Mutating a nanobody against a CSD domain-containing protein

The target was a CSD domain-containing protein, with this sequence: MATGKIKWFNSAKGFGFITPDQEGKDVFLHVSALKASNLSDVHDGDLMEYELVEFRGRQVAGNLKRIVVE

The starting nanobody, numbered sequentially like the target, was: EVQLVESGGRLVRTGGSLRLSCAASGDISDNYAVGWFRQAPGKEREVVAEIFLGRGSTWHADFVKGRFTISRDNAKNTVYLQMNSLKPEDTAVYYCAAWRVTSSGEIQEHWGQGTQVTVSS

Structure prediction before any mutation:
Amino acid sequence: MATGKIKWFNSAKGFGFITPDQEGKDVFLHVSALKASNLSDVHDGDLMEYELVEFRGRQVAGNLKRIVVE
Amino acid sequence: EVQLVESGGRLVRTGGSLRLSCAASGDISDNYAVGWFRQAPGKEREVVAEIFLGRGSTWHADFVKGRFTISRDNAKNTVYLQMNSLKPEDTAVYYCAAWRVTSSGEIQEHWGQGTQVTVSS
Repeated sequence: MATGKIKWFNSAKGFGFITPDQEGKDVFLHVSALKASNLSDVHDGDLMEYELVEFRGRQVAGNLKRIVVE
Repeated sequence: EVQLVESGGRLVRTGGSLRLSCAASGDISDNYAVGWFRQAPGKEREVVAEIFLGRGSTWHADFVKGRFTISRDNAKNTVYLQMNSLKPEDTAVYYCAAWRVTSSGEIQEHWGQGTQVTVSS
């Protein structure tokens, strides 16, 4: 599992990106991953735990959970 | 069953233009993205551009930004890749794919057989 912050997500476009906590390329976030993770929305800066799924040379997020910080 | 058939690949000169077509058959839901991917000899397949079927929004990789444009014709169930200012490094087999993330967190994917694009110097 990896962690990061929502860089941006545009619901009208159906995709966005996650800035990983460790150094690396932004992780692609497709709306299907949110739906599959039972998340109705995400907002810039939300802390996320996710799986990295490699899809043909690109890192894609799956199995997302929002990390709650007090 | 989702089936994808690519067409339009051929030999072109550096600086030339080419349009690839991806004809889709079967039931592709609005949860799918349809994209163009390419694979050069000895390299891994990489994403070029995608169109998200729900809203029709698009995304393009940085290495093709300003040169390639993905588009869609809903009436023909066809996705296009307009390729301009072609360079020899664009030489590859180009694949059309439809994909989504499943509830198990995996990728469900459907691929065409590919079309060869060769850019000569």

Every structure and every statement about binding here came from computation, not from measurement.

The first trial put glycine in place of Ser103, in the binder's CDR3 loop, and predicted affinity stayed about level. Serine had only grazed the target's Ala36 and Asn63, and glycine still brushed Ala36, so little seemed to rest on this side chain. The starting design remained the parent, the best design so far and the basis for the next mutation.

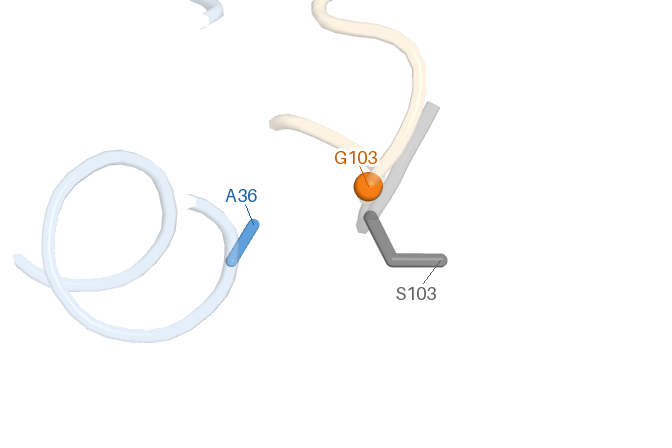
Glycine (orange) in place of Ser103 (gray), beside the target's Ala36 (blue). Dashes in these pictures mark polar contacts in a single prediction; the description keeps to bonds found in a majority of the models.

Tryptophan in place of Phe52, in CDR2, gave a lower predicted affinity. The phenylalanine had rested against three target rings, Phe15, Phe28 and His30. The variant could not be placed reliably on the target, perhaps because the larger double ring fitted that aromatic patch poorly. Phe52 stayed.

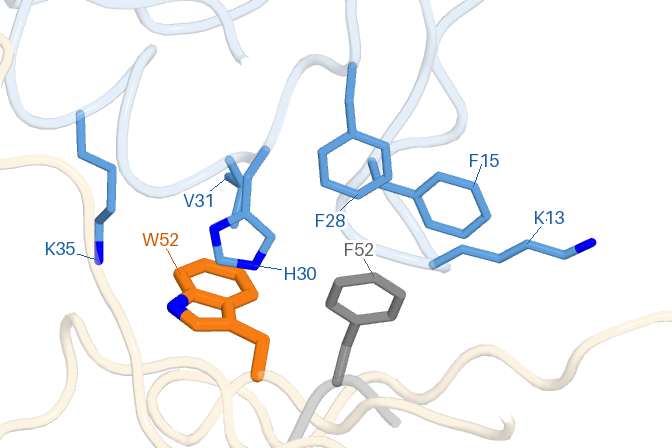
Tryptophan in place of Phe52, with target residues including Phe15, Phe28 and His30.

With serine in place of Gly56, also in CDR2, predicted affinity was higher. Neither residue touched the target steadily, but the binder's neighboring Arg55 now lay against the target's Lys13 and Val31, while also nearing the like charge of Lys35. Serine allows a backbone less freedom than glycine, so it may have acted by shaping the loop. This variant became the parent.

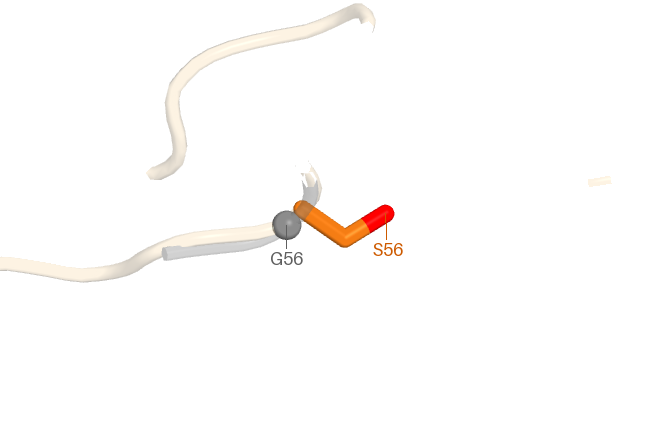
Serine in place of Gly56, with no target residue near enough to draw.

Next came tyrosine in place of Arg55, in the same loop, and predicted affinity rose. Arginine had hydrogen-bonded to the backbone of the target's Ser11 and touched Ala12, Lys13 and Val31, but it held a positive charge near Lys35. Tyrosine lay against Lys13, Gly14 and Val31, and the binder's Val101 gained packing with the target's Ser32. A neutral ring plausibly suited this lysine-flanked site because it could pack without being repelled. Tyr55 was carried forward.

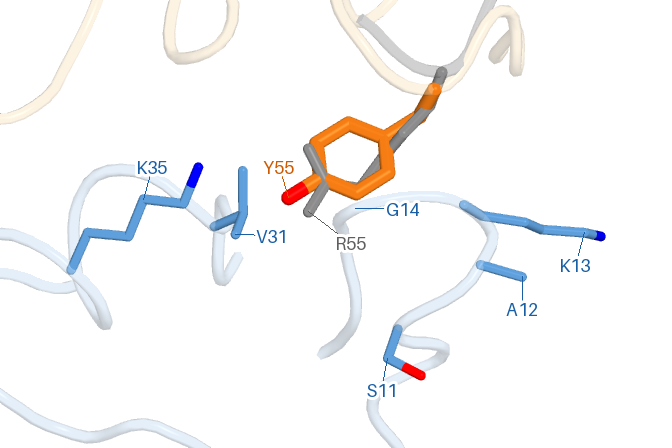
Tyrosine in place of Arg55, near the target's Ser11 to Gly14, Val31 and Lys35.

Glycine in place of Val101, in CDR3, left predicted affinity far lower. Valine had sat against the target's Ser32 and Ala33, in a helix, with its backbone hydrogen-bonded to Ser32. No dependable binding mode emerged with glycine. It could in principle make the same backbone bond, so the valine's packing or its restraint on the loop probably mattered. The parent was kept.

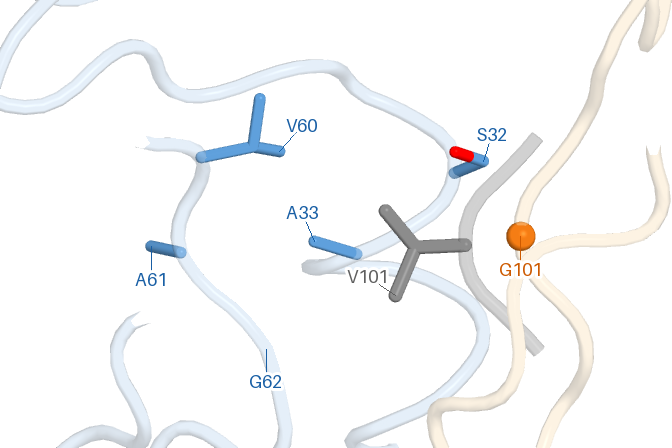
Glycine in place of Val101, overlaid on the parent's pose near the target's Ser32 and Ala33.

Predicted affinity was also much lower with phenylalanine in place of Ile107, further along CDR3. Isoleucine had nestled against Val53 and Phe55 on a target strand. The new ring kept Val53 but traded Phe55 for Val60. Contacts shifted elsewhere too: the binder's Trp59 met the target's Arg58, while its Ala33 and Trp99 lost the target's His30 and Val60, respectively. The ring may have been too bulky, and it was dropped.

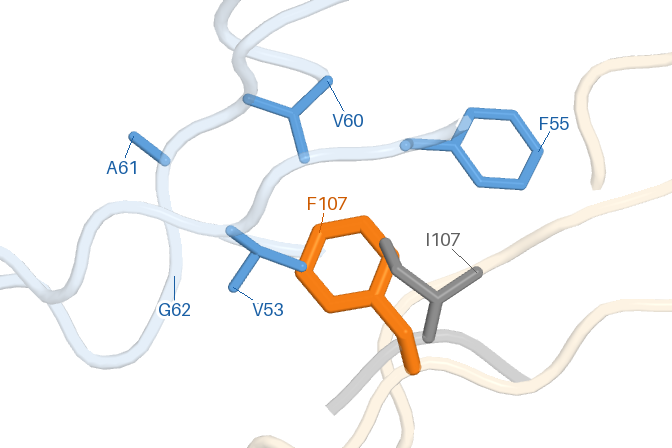
Phenylalanine in place of Ile107, by the target's Val53, Phe55 and Val60.

Back in CDR2, tyrosine in place of Ser57 made predicted affinity far higher. Serine had touched the target's Lys13 and hydrogen-bonded to its backbone. Tyrosine gave up that bond but reached both Lys13 and Phe15, probably burying more nonpolar surface.

The rest of the interface adjusted. The binder's Glu50 gained a salt bridge with the target's Arg56, its Tyr55 a hydrogen bond to Lys35, and its Ser56 a backbone-to-backbone bond with Ala12. The binder's Arg45 no longer sat near the like-charged Arg56, though its Ala33 and Phe37 lost packing with the target's His30 and Phe55, respectively. This design became the parent.

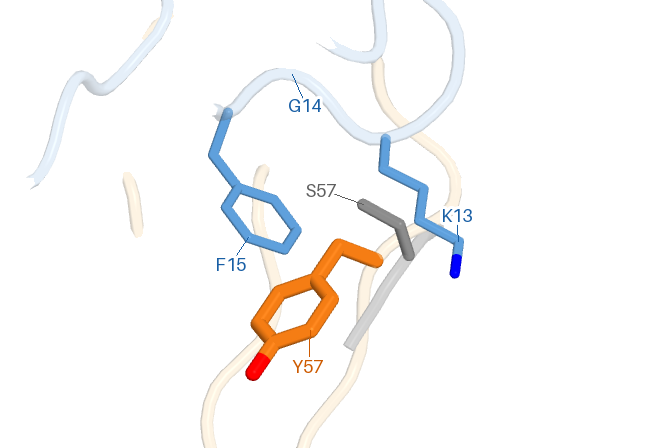
Tyrosine in place of Ser57, alongside the target's Lys13, Gly14 and Phe15.

Aspartate in place of the CDR2 residue Tyr55 sent predicted affinity far lower. In this parent, the tyrosine had covered the target's Ser11 through Gly14 and Val31, besides bonding to Lys35. A negative charge might have looked attractive near two lysines, yet the variant yielded no convincing complex. Taken with arginine, this suggested that broad, neutral packing served better here than either charge. Tyr55 stayed.

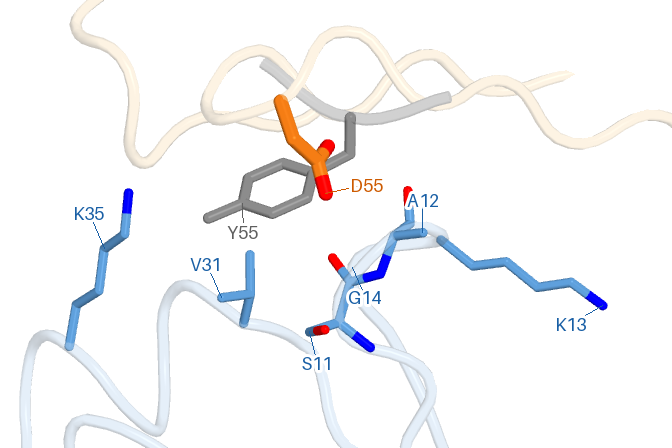
Aspartate in place of Tyr55, with the target's Ser11 to Gly14, Val31 and Lys35.

When asparagine went in place of Trp99, in CDR3, predicted affinity fell steeply. Tryptophan had spanned the target's Phe28, His30 and Phe55, and without it the binder's position was uncertain. A small polar amide presumably could not cover those rings as the broad indole had. The mutation was discarded.

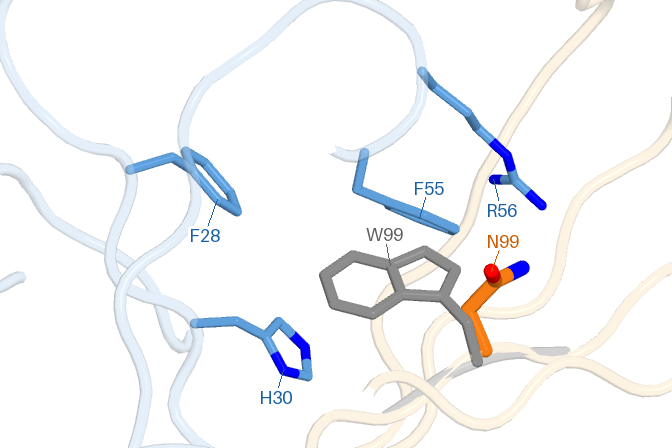
Asparagine in place of Trp99, overlaid on the parent's pose by the target's Phe28, His30, Phe55 and Arg56.

Phenylalanine in place of Tyr57, in CDR2, left predicted affinity essentially unchanged. Both rings lay against the target's Lys13 and Phe15. Since the two differ only by a hydroxyl, the ring appeared to supply most of the benefit. The parent kept its tyrosine.

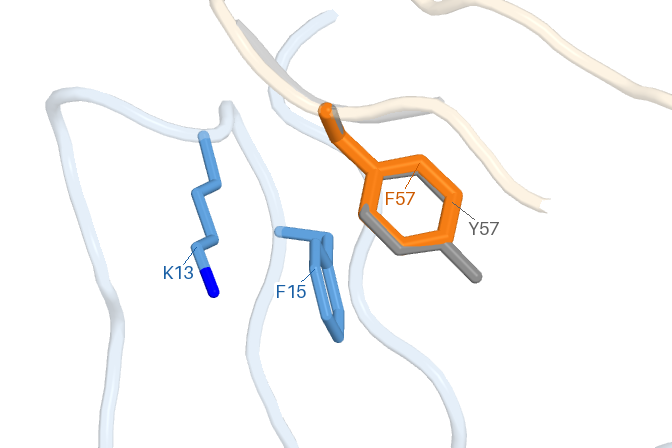
Phenylalanine in place of Tyr57, beside the target's Lys13 and Phe15.

The next trial put glutamine in place of Glu50, in CDR2, and predicted affinity came out much lower. Glutamate had formed a salt bridge with the target's Arg56, whereas the variant had no well-defined placement. Glutamine is about the same size but neutral, which pointed to the charge as the important feature. Glu50 was retained.

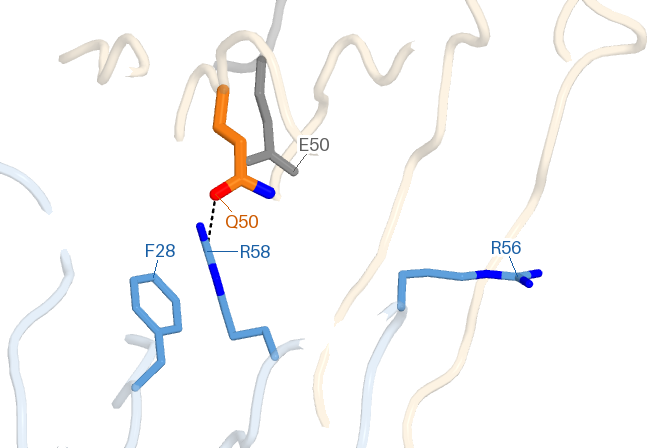
Glutamine in place of Glu50, near the target's Phe28, Arg56 and Arg58.

A far lower predicted affinity followed from histidine in place of Tyr57. This CDR2 position still touched the target's Lys13 and Phe15, so the contacts alone did not explain the drop. Perhaps a smaller, more polar ring packed less favorably than tyrosine or phenylalanine. The parent stood.

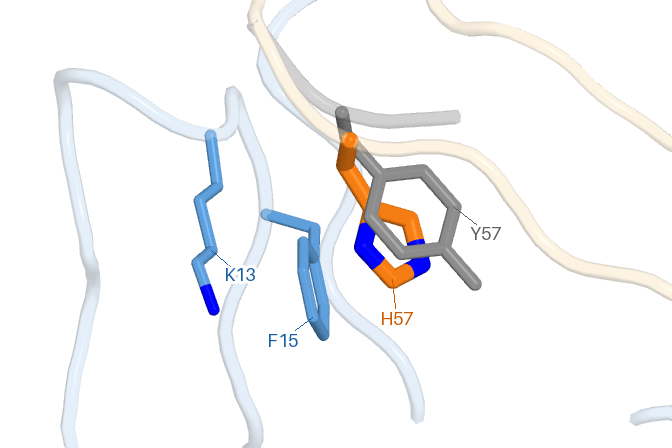
Histidine in place of Tyr57, next to the target's Lys13 and Phe15.

Valine in place of Phe52, in CDR2, lowered predicted affinity sharply and was set aside. It reached only the target's His30, losing Phe15 and Phe28. With tryptophan also unfavorable, the site seemed to need a particular size and shape as well as a nonpolar side chain.

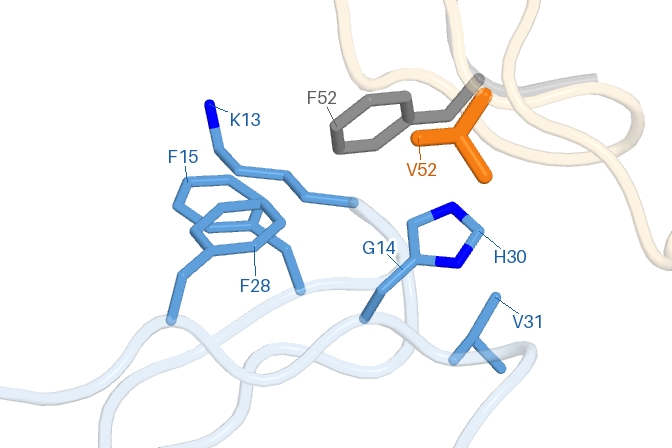
Valine in place of Phe52, among target residues including Phe15, Phe28 and His30.

With valine in place of Ile107, in CDR3, predicted affinity held about steady. Valine is one carbon smaller but branches at the same point, and it preserved the contacts with the target's Val53 and Phe55. The extra carbon appeared dispensable, though Ile107 remained in the parent.

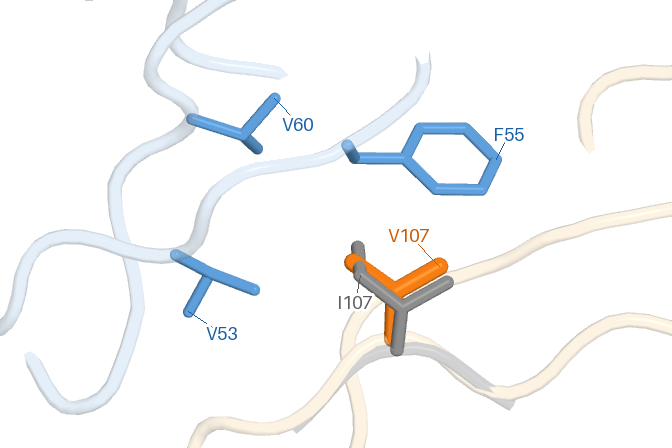
Valine in place of Ile107, by the target's Val53, Phe55 and Val60.

Leucine in place of Ile107 gave a much lower predicted affinity. It too touched the target's Val53 and Phe55, but the binder's Glu50 and Glu109 both lost their salt bridges to the target's Arg56. Isoleucine and valine branch at the beta carbon, next to the backbone, while leucine and phenylalanine carry their bulk further out, which may have disturbed how the binder sat. Leucine was not kept.

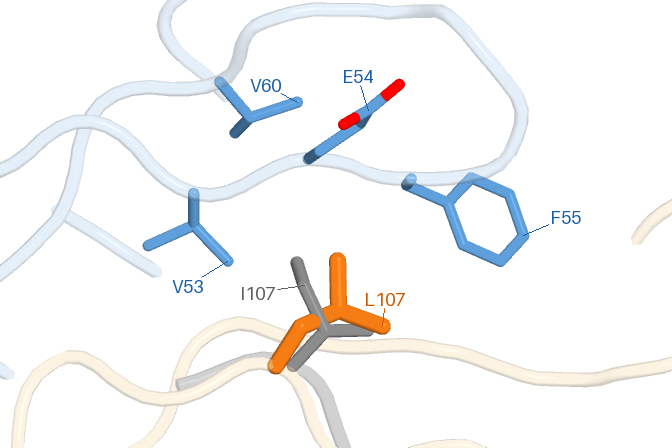
Leucine in place of Ile107, with the target's Val53, Glu54, Phe55 and Val60.

In CDR1, phenylalanine in place of Asn31 took predicted affinity far below the parent's. Asparagine had only skimmed the target's His30, Ser32 and Lys35, and the variant could not be docked with confidence. Such light contacts explained little, although a large nonpolar ring may have fitted this polar spot badly. Asn31 stayed.

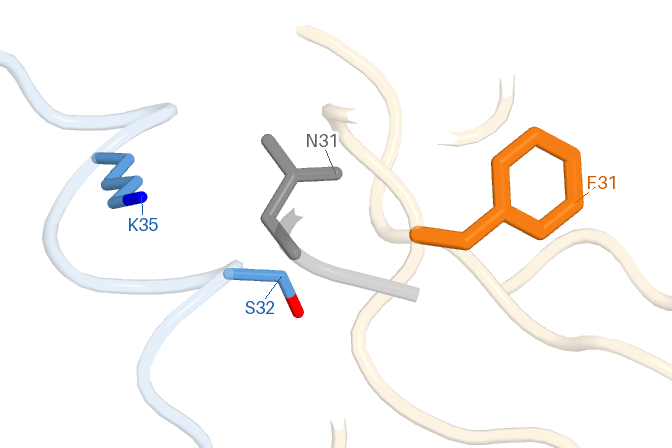
Phenylalanine in place of Asn31, overlaid on the parent's pose near the target's Ser32 and Lys35.

Isoleucine in place of Tyr32, its CDR1 neighbor, likewise made predicted affinity much lower. Tyrosine had made only glancing contact with the target's His30, yet no trustworthy complex was found without it. That contact hardly accounted for the loss, so the ring may have supported the binder's own loops. The parent was unchanged.

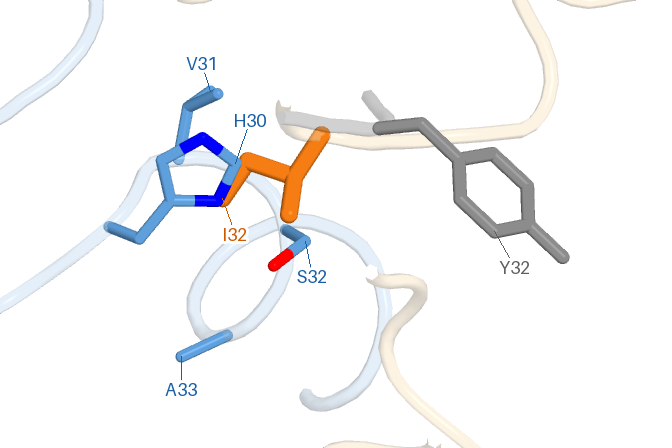
Isoleucine in place of Tyr32, overlaid on the parent's pose beside the target's His30 to Ala33.

Predicted affinity was far lower with asparagine in place of Asp30, also in CDR1. Aspartate had just brushed the target's Lys35, and asparagine made a backbone hydrogen bond to it. The binder's Ala33 and Phe52 gained contacts with the target's His30, and its Leu53 with Gly14, but its Tyr55 lost packing against Ala12, Lys13 and Gly14. That loss, perhaps with the removal of a negative charge near Lys35, seemed to outweigh the new contacts. Asp30 was kept.

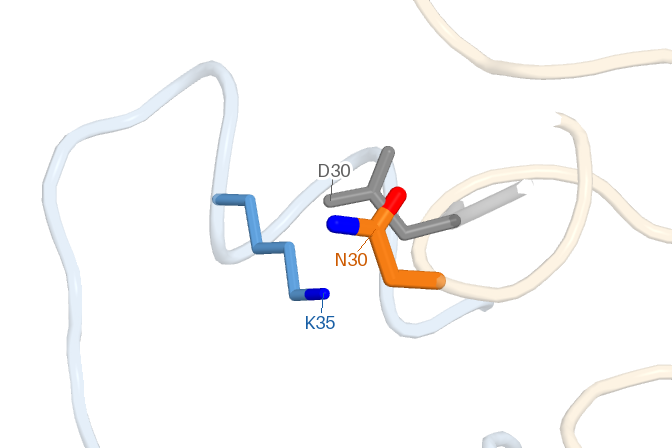
Asparagine in place of Asp30, near the target's Lys35.

The best design overall carried tyrosine in place of Arg55, serine in place of Gly56 and tyrosine in place of Ser57. Its interface was modelled with confidence, and its predicted affinity was far higher than the starting design's.

Its sequence was: EVQLVESGGRLVRTGGSLRLSCAASGDISDNYAVGWFRQAPGKEREVVAEIFLGYSYTWHADFVKGRFTISRDNAKNTVYLQMNSLKPEDTAVYYCAAWRVTSSGEIQEHWGQGTQVTVSS

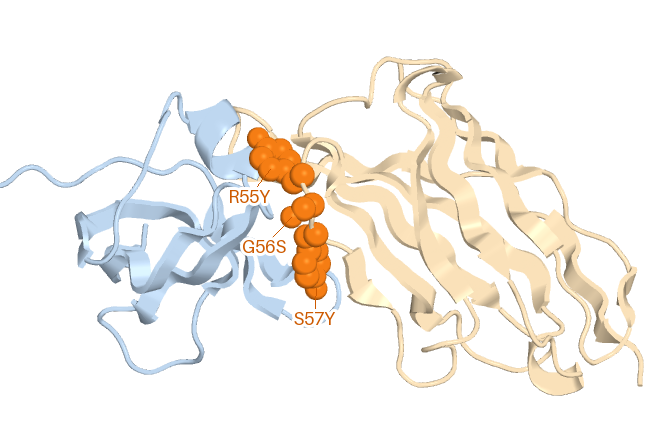
The final complex, with the target pale blue, the binder pale orange and the side chains that differ from the start as orange spheres.

The predictions favored a binder that covered the target's exposed rings with well-fitted rings of its own: phenylalanine at binder position 52 against Phe15, Phe28 and His30, tryptophan at 99 against Phe28, His30 and Phe55, and tyrosine or phenylalanine at 57 against Lys13 and Phe15. Near the target's Ala12 and Lys13, they preferred tyrosine at 55 and serine at 56. They also favored valine at 101 against the helix, isoleucine or valine at 107 against Val53 and Phe55, and a negative charge at 50, which joined the binder's Glu109 in pairing with the target's Arg56.

On the binder, the predictions argued against either charge at 55, histidine or serine at 57, a larger or smaller residue at 52, trimming 99 or 101, and leucine or phenylalanine at 107. They also favored leaving the binder's Asp30, Asn31 and Tyr32 alone, however lightly those residues touched the target.